Substitutions in a minibinder designed against a DUF1232 domain-containing protein

The starting design was an 80-residue helical minibinder that lay against its target, a DUF1232 domain-containing protein, mainly through its second helix. All structures and outcomes described here came from computation, and none was measured in the laboratory.

Target sequence: MIREYKGYYEFLKDEMDRFRGDFDNYIFYVPEFFKLLCDLLNEDIEKEDRNKISCALGYFVAPEDVIPEEIYGPAGYIDDIFLCCFVLNDLKDKYGIKLLKSLWNHDEDLESILNYSYKESSKIIKEKNLEDEILKYVGLK

Starting binder sequence: MKKFEQFKEKGISDELYVYYFILLIKRELDLKENGVKYADDIAELARKNMKEYIEKGEELDKDKIYEITKKDFIEFLKNQ

Computed backbone of the complex, before any changes:
């Protein structure tokens, strides 16, 4: 199991600190959603679910220009947020929110932040007609 | 191949590079939905090959590890 995500988590935290105060709160949970996916790979979950997490992590670490949209600041993480929330909601529905909360290190309610982040990111992704393209690109559809 | 030059400034650990191999292999081999079906298998093959470089104390050559991993995965598919 991969546990050496600290370098990239720290990078994401630094990215969010540069943007603080200018954007919606849910965008700043990008590092925490990444961490939660990584932590879930240590749990006793099915291979199919491990495959889904692994695909989302691939998208997360990929260089720019995976999806050729003009992206500025923290808005460039909206497709990452969408993918994280898509996978996390699937895992929530299958394994229950309690598992996810056991790995969540923040005072804010995970289910509330997850639902809000998914709703807002999905709206933007669907308005751009990118939902199928993103899901097919990473292999989740 | 210079697939990994852009990672330098992102602080991505060596172990996380294995997940990028999934997207690269999916694209180069046109795996479509098979990319998710075998994503963990690709990551495990990549992890094994990367571990061999680390254990030998060799300088990490991610392009070479990627090509070896792609070859291993093609062989893996022949046995499915």
């Amino acid at each position: 199991m991969i546990r050496e995500y600290k370098g990239y988590y720290e990078f994401l935290k630094d990215e969010m600190d540069r943007f603080r105060g200018d954007f919606d709160n849910y965008i700043f949970y990008v590092p925490e959603f990444f961490k939660l996916l990584c932590d879930l790979l240590n749990e006793d979950i099915e291979k199919e679910d491990r495959n889904k997490i692994s695909c989302a992590l691939g998208y997360f670490v990929a260089p720019e220009d995976v999806i050729p949209e003009e992206i500025y600041g923290p808005a460039g993480y909206i497709d990452d947020i969408f993918l994280c929330c898509f996978v996390l909601n699937d895992l929530k529905d299958k394994y229950g929110i309690k598992l996810l909360k056991s790995l969540w290190n923040h005072d804010e309610d995970l289910e509330s932040i997850l639902n809000y982040s998914y709703k807002e990111s999905s709206k933007i992704i669907k308005e751009k007609n990118l939902e199928d393209e993103i899901l097919k690109y990473v292999g989740l559809k | 191949m210079k697939k990994f030059e852009q990672f330098k400034e992102k602080g991505i650990s060596d172990e996380l590079y294995v997940y990028y191999f999934i997207l690269l292999i999916k694209r180069e081999l046109d795996l479509k939905e098979n990319g998710v079906k075998y994503a963990d298998d690709i990551a495990e093959l990549a992890r094994k090959n990367m571990k061999e470089y680390i254990e030998k104390g060799e300088e990490l050559d991610k392009d070479k590890i990627y090509e070896i991993t792609k070859k291993d995965f093609i062989e893996f598919l022949k046995n499915q």

Along that helix, binder Leu16, Tyr19, Tyr20 and Leu23 covered a largely nonpolar target surface that included Tyr8, Phe34, Leu41, Leu57, Val61 and Val138. The first helix and the loop after it met target Glu4, Tyr8, Phe11, Val61 and Pro63, while the third helix reached target Arg50 and Asn51.

The first design carried p.Asp40Glu in the third helix, where the aspartate had formed a salt bridge with target Arg50. It was predicted to bind far more tightly and became the running best. Glutamate kept the bridge, rested against target Arg50 and Asn51, and hydrogen-bonded to Ser54 and, through its backbone, to Asn51. Binder Arg27 also gained a hydrogen bond to target Tyr137. The extra methylene probably let the same charge settle more fully into this polar patch.

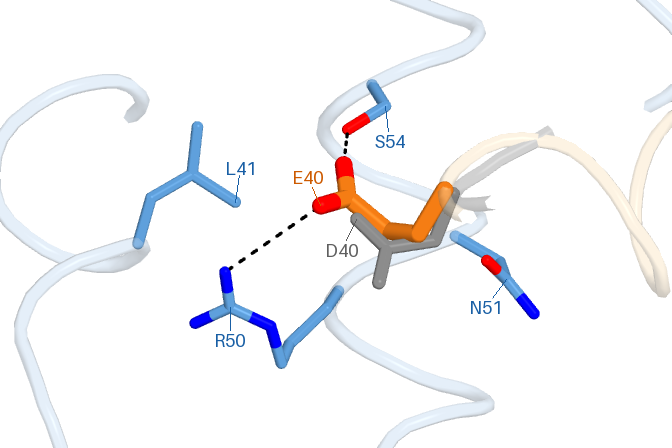
Binder p.Asp40Glu beside target Leu41, Arg50, Asn51 and Ser54, with the old side chain gray, the new one orange and target residues blue. Throughout, dashed lines are the polar contacts of just the one model drawn; only those that persist from model to model count as bonds in the text.

Next came p.Ile12Glu/p.Leu16Tyr/p.Leu23Glu/p.Arg27Glu. Loop residue Ile12 had touched target Tyr8; in the second helix, Leu16 had touched target Glu4, Tyr5, Tyr8 and Val61, and Leu23 and Arg27 had met target Tyr137. The predicted effect was strongly negative. The binder shifted, Glu12 lost steady contact, Tyr16 retained only target Tyr8 and Val61, and Glu23 and Glu27 left target Tyr137. Placing carboxylates against nonpolar surface may have been costly, though no substitution was isolated.

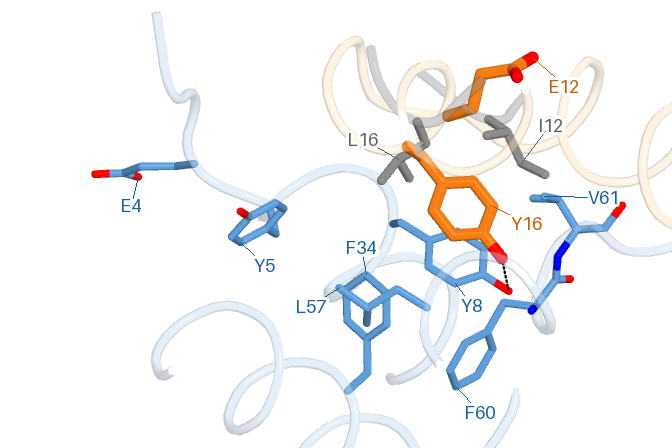
Binder p.Leu16Tyr and p.Ile12Glu with target Glu4, Tyr5, Tyr8, Phe34 and Val61.

The substitution p.Lys10Leu replaced a first-helix lysine that only grazed target Phe11, Ala62 and Pro63. It was predicted to impair binding severely. The binder could no longer be placed reliably, a result that such faint contacts did not explain.

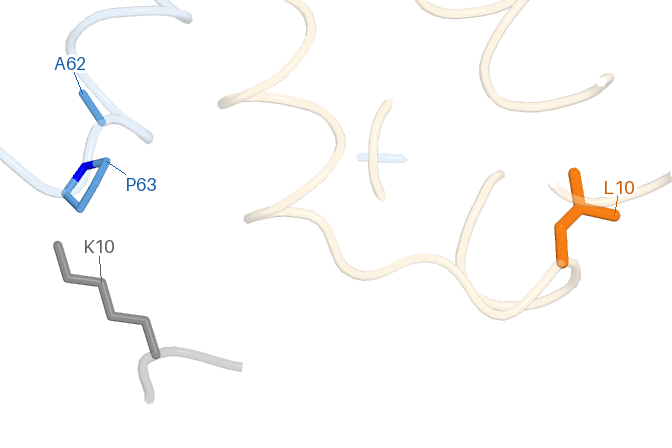
Binder p.Lys10Leu, overlaid on the earlier pose, near target Ala62 and Pro63.

In p.Gln6Arg/p.Leu16Glu/p.Val36Ala/p.Lys71Glu, the first-helix glutamine had touched target Pro63, and the leucine had nestled by target Tyr8 and Val61. The third-helix valine had met target Asn51, Lys52, Cys55, Gly139 and Leu140, while the fourth-helix lysine had no lasting partner. Together the substitutions were expected to reduce affinity greatly, and no dependable pose emerged. A charge at the enclosed position 16 was one plausible cause.

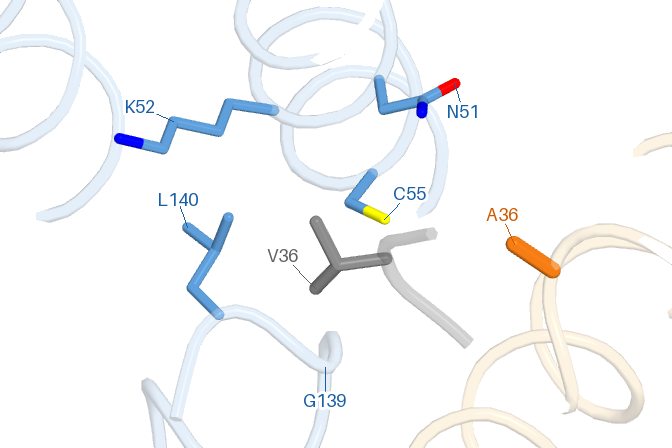
Binder p.Val36Ala, overlaid on the earlier pose, with target Asn51, Lys52, Cys55, Gly139 and Leu140.

Another design made p.Ile22Leu in the second helix, where isoleucine had leaned on target Ser54. This was predicted to destabilize the complex markedly. Leucine still touched that serine, but the binder moved: its Gln6 and Phe7 left target Pro63, and its Lys26 lost a hydrogen bond to the backbone of target Lys136. Since the two side chains are isomers, the position of the branch probably mattered to how the helix seated.

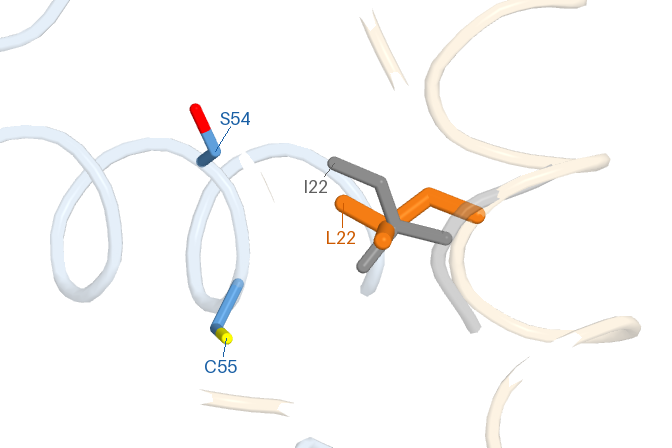
Binder p.Ile22Leu beside target Ser54 and Cys55.

With p.Arg27Asp, the binder exchanged an arginine that had both lain against and hydrogen-bonded to target Tyr137. Predicted binding was essentially unchanged, and the running best stood. Aspartate found no steady partner, while binder Leu23 gained contact with target Gly58. The arginine's hold on the tyrosine therefore appeared dispensable.

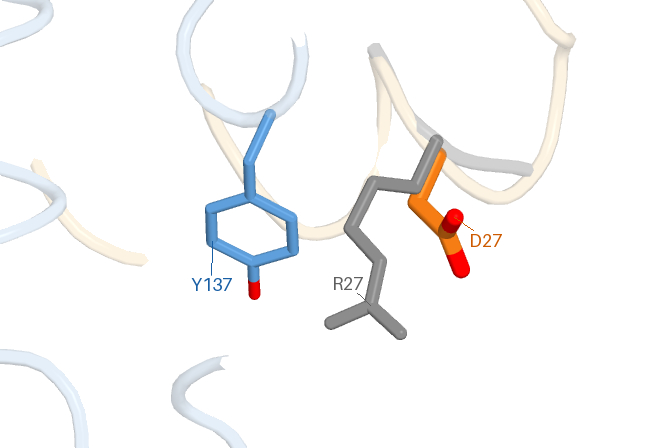
Binder p.Arg27Asp and target Tyr137.

The set p.Lys3Glu/p.Lys10Arg/p.Tyr38Arg/p.Ala39Tyr altered the first and third helices. Both lysines had brushed target Pro63, the tyrosine had skimmed target Asn51, and the alanine had sat against that asparagine. The design was predicted to bind much more weakly, and its placement became uncertain. A tyrosine may have been too large for the alanine's space, although the other substitutions could also have been responsible.

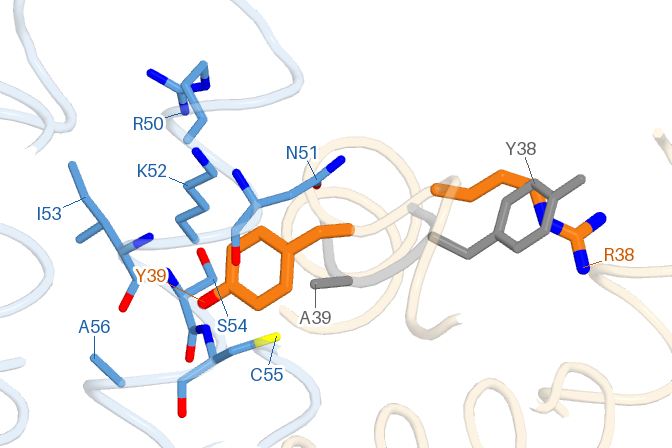
Binder p.Ala39Tyr and p.Tyr38Arg, overlaid on the earlier pose, beside target Arg50 through Ala56.

In p.Val36Ile, a methyl group was added to the valine lying between target Asn51, Lys52, Cys55, Gly139 and Leu140. The predicted effect was neutral, so valine stayed. Isoleucine kept a hydrogen bond from its backbone to target Asn51 and still touched Gly139 and Leu140, but left Lys52 and Cys55. Extra bulk seemed to be tolerated without adding anything useful.

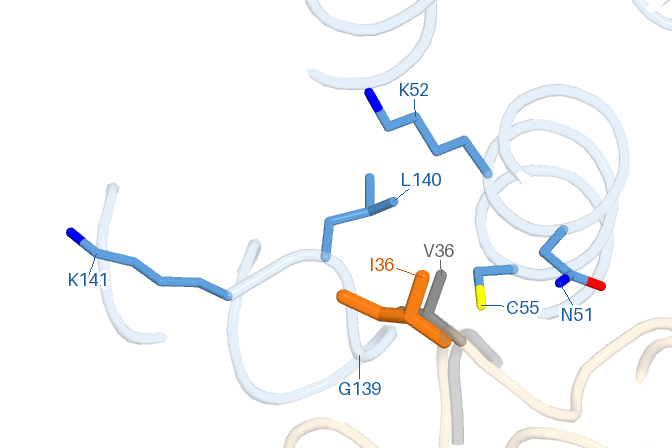
Binder p.Val36Ile with target Asn51, Lys52, Cys55, Gly139, Leu140 and Lys141.

The following design combined p.Phe7Tyr/p.Glu15Arg/p.Tyr19Phe/p.Lys26His. Binder Phe7 had rested on target Val61 and Pro63, Glu15 on target Glu4, and Tyr19 on target Leu41, Ser54 and Leu57; Lys26 had reached target Lys136, Val138 and Gly139. The combination was predicted to impair binding. Arg15 formed a salt bridge with target Glu4, His26 hydrogen-bonded to the target backbone, and Phe19 kept the tyrosine's partners. However, the pose shifted and Tyr7 moved to target Gly7, Tyr8 and Phe11, so the new polar bonds may not have repaid the disturbed fit.

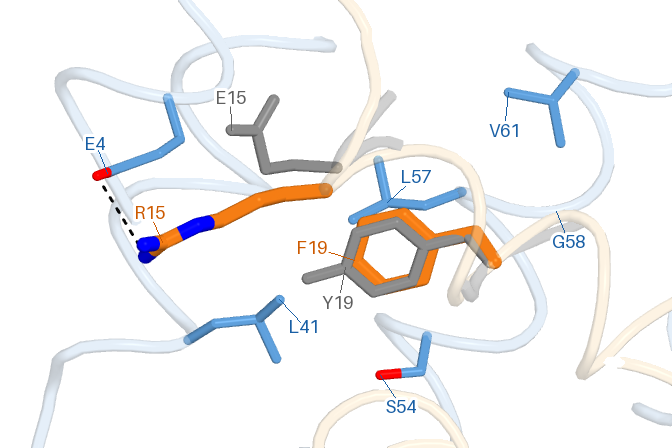
Binder p.Tyr19Phe and p.Glu15Arg with target Glu4, Leu41, Ser54 and Leu57.

The substitution p.Leu23Lys changed a second-helix leucine that had lain against target Tyr137. It was expected to reduce affinity sharply. Lysine touched target Ala62 and hydrogen-bonded to Tyr137 and the Glu64 backbone, but binder Glu40 lost its salt bridge to target Arg50, and binder Lys26 left target Gly139. Accommodating a charge on this mostly nonpolar surface probably cost more than the hydrogen bonds returned.

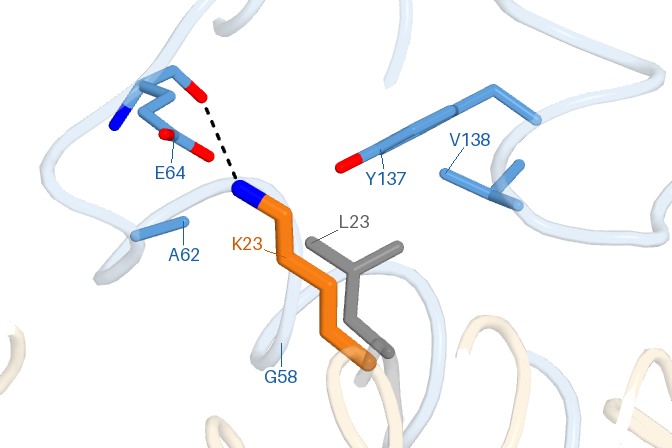
Binder p.Leu23Lys among target Gly58, Ala62, Glu64, Tyr137 and Val138.

Then came p.Leu16Phe/p.Tyr19Asp/p.Arg27His/p.Asp41Glu. The leucine and tyrosine had occupied the nonpolar surface around target Tyr8, Leu41, Leu57 and Val61, the arginine had met target Tyr137, and the third-helix aspartate had paired with target Lys47. The predicted effect was heavily negative, with no trustworthy arrangement of the complex. Trading a ring for a carboxylate between target leucines was a likely contributor, though it was not tried alone.

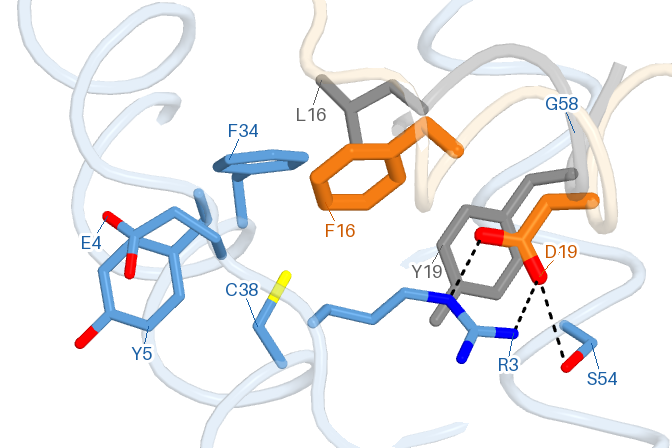
Binder p.Tyr19Asp and p.Leu16Phe with target Glu4, Tyr5, Phe34, Cys38, Ser54 and Gly58.

The design p.Arg27Ile returned to the arginine beside target Tyr137. It was predicted to bind far more weakly, and its position on the target was unresolved. Losing the arginine's contacts could not explain this, because aspartate had lost them harmlessly. A branched, nonpolar residue may simply have suited this site poorly.

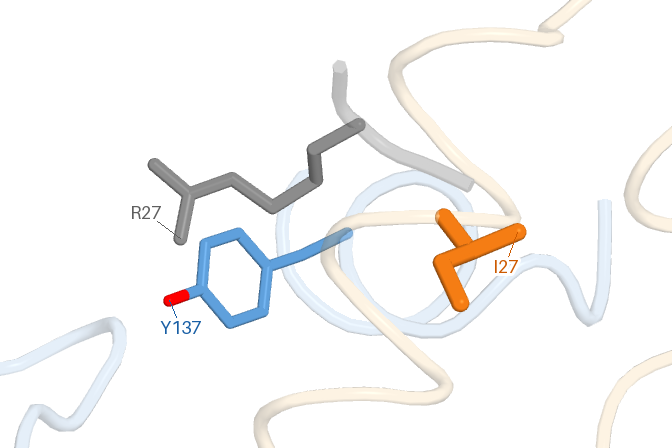
Binder p.Arg27Ile, overlaid on the earlier pose, with target Tyr137.

In p.Leu16Met/p.Ile22Val/p.Arg27Tyr/p.Ala39Tyr, the original residues had touched the target's Tyr8 and Val61 patch, Ser54, Tyr137 and Asn51, respectively. The set was predicted to destabilize the complex greatly and gave no credible pose. Crowding by Tyr39 was again possible, but positions 22 and 27 had each been sensitive on their own.

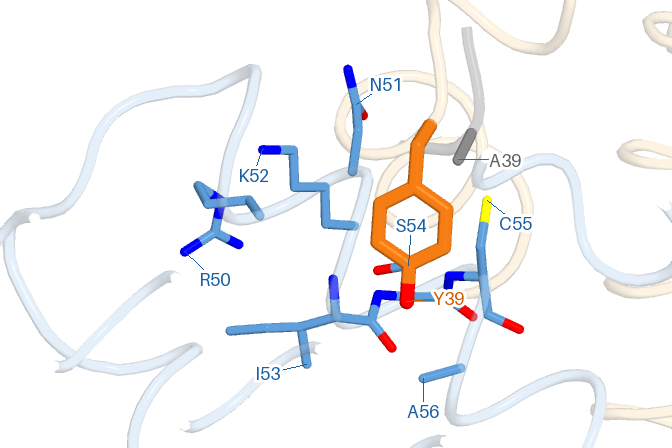
Binder p.Ala39Tyr, overlaid on the earlier pose, beside target Arg50 through Ala56.

The next set was p.Tyr19Phe/p.Gly35Ser/p.Val36Ala/p.Arg47Phe. The tyrosine had touched target Leu41, Ser54 and Leu57. In the third helix, the glycine had grazed target Cys55, the valine had lain between target Asn51 and Leu140, and the arginine had formed a salt bridge with target Glu4. This design was predicted to improve binding and became the running best. Phe19 added target Ile2 to its neighbors, Ser35 brushed target Gly139, Ala36 made a backbone-to-backbone hydrogen bond with that glycine, and Phe47 had no steady contact. Binder Gly11 gained a backbone bond to target Tyr8, while binder Glu40 lost its bond to target Ser54. A smaller residue at 36 may have let the backbones approach, but credit could not be assigned, and both Phe19 and Ala36 had also appeared in designs predicted to bind more weakly.

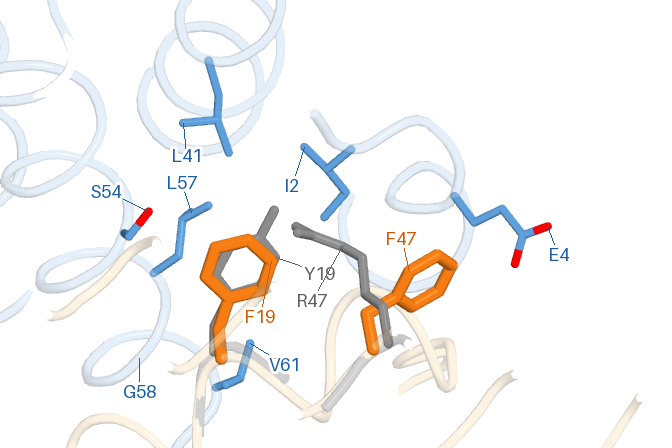
Binder p.Tyr19Phe and p.Arg47Phe with target Ile2, Glu4, Leu41, Ser54 and Leu57.

On that background came p.Phe7Ile/p.Ser13Glu/p.Asn34Asp/p.Glu40Asp. The phenylalanine had touched target Val61 and Pro63, the loop serine and asparagine had hydrogen-bonded to the backbones of target Glu4 and Lys141, respectively, and the glutamate had paired with target Arg50. Affinity was expected to fall substantially. The binder shifted, Ile7 moved to target Tyr8 and Phe11, and Glu13 and Asp34 lost steady contact, although Asp40 kept the salt bridge. Both the lost loop anchors and the shorter acid may have contributed.

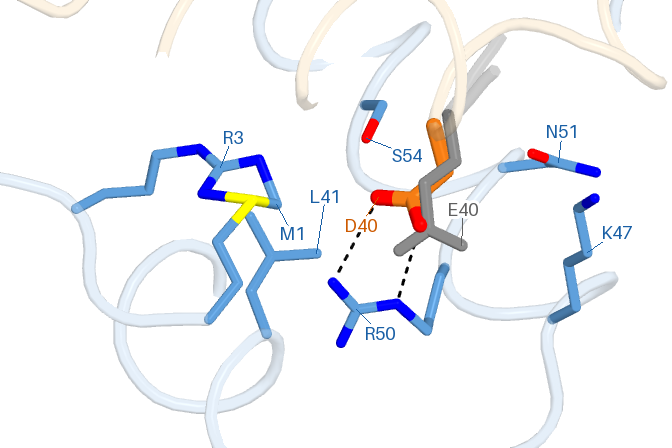
Binder p.Glu40Asp with target Lys47, Arg50, Asn51 and Ser54.

The substitution p.Lys26Phe replaced a second-helix lysine that had hydrogen-bonded to the backbone of target Lys136 and lain along Tyr137, Val138 and Gly139. It was predicted to stabilize the complex and was carried into the running best. The ring settled against target Cys55, Val138 and Gly139, and binder Leu23 gained contact with target Val138. Covering this nonpolar patch was apparently worth more than the lost hydrogen bond.

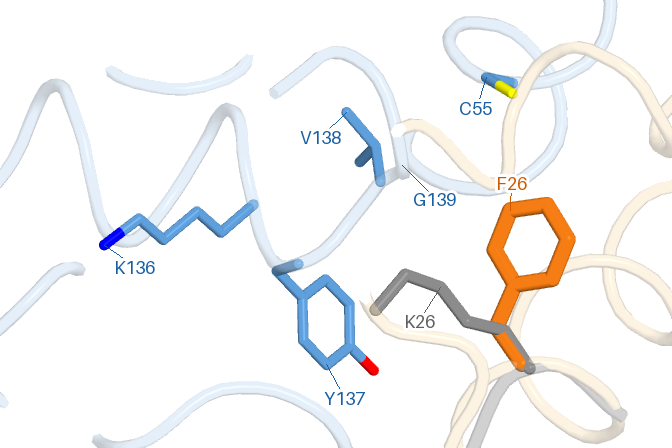
Binder p.Lys26Phe with target Cys55, Lys136, Tyr137, Val138 and Gly139.

In p.Glu9Ser, the first-helix residue being replaced had only skimmed target Phe11. No appreciable change in binding was predicted, and glutamate was retained. Serine made the same faint contact, suggesting that this position contributed little.

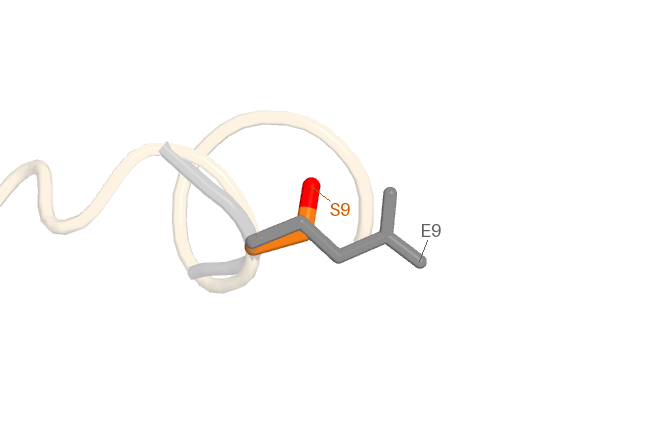
Binder p.Glu9Ser, with no target residue close enough to be drawn.

The best design overall carried p.Tyr19Phe/p.Lys26Phe/p.Gly35Ser/p.Val36Ala/p.Asp40Glu/p.Arg47Phe. It was predicted to bind far more tightly than the starting design, through a confidently modelled interface.

Final binder sequence: MKKFEQFKEKGISDELYVFYFILLIFRELDLKENSAKYAEDIAELAFKNMKEYIEKGEELDKDKIYEITKKDFIEFLKNQ

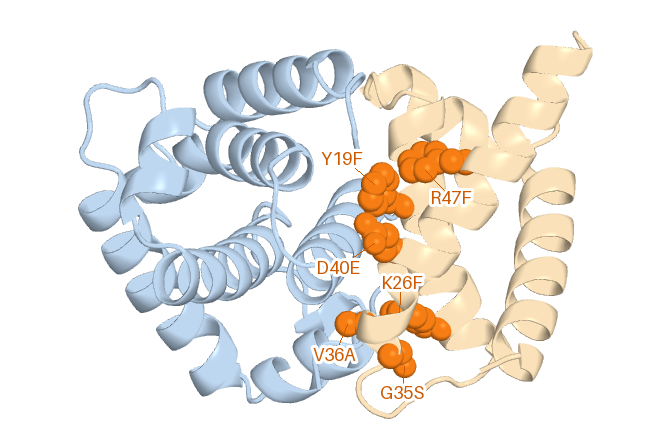
The whole final complex, with the target pale blue, the binder pale orange and side chains that differ from the start as orange spheres.

The predictions favored a second helix with a nonpolar face: Leu16 against target Tyr8, Phe34 and Val61, an aromatic ring at 19 against target Leu41 and Leu57, Tyr20 by target Pro63, Ile22 on target Ser54, and Leu23 and Phe26 by target Val138. Around that face they favored glutamate at 40, paired with target Arg50. The best design also kept Asp41 by target Lys47 and anchored binder Gly11, Ser13 and residues 34 to 36 to the target backbone, though these features were not examined singly.

The predictions argued against charge on the nonpolar face, most directly at binder position 23, and against leucine at 10 or 22 and isoleucine at 27. Grouped substitutions gave weaker warnings against tyrosine at 39 and against replacing Phe7 or Leu16. New hydrogen bonds and salt bridges did not ensure tighter predicted binding, and every design that shifted the binder's pose was predicted to bind more weakly.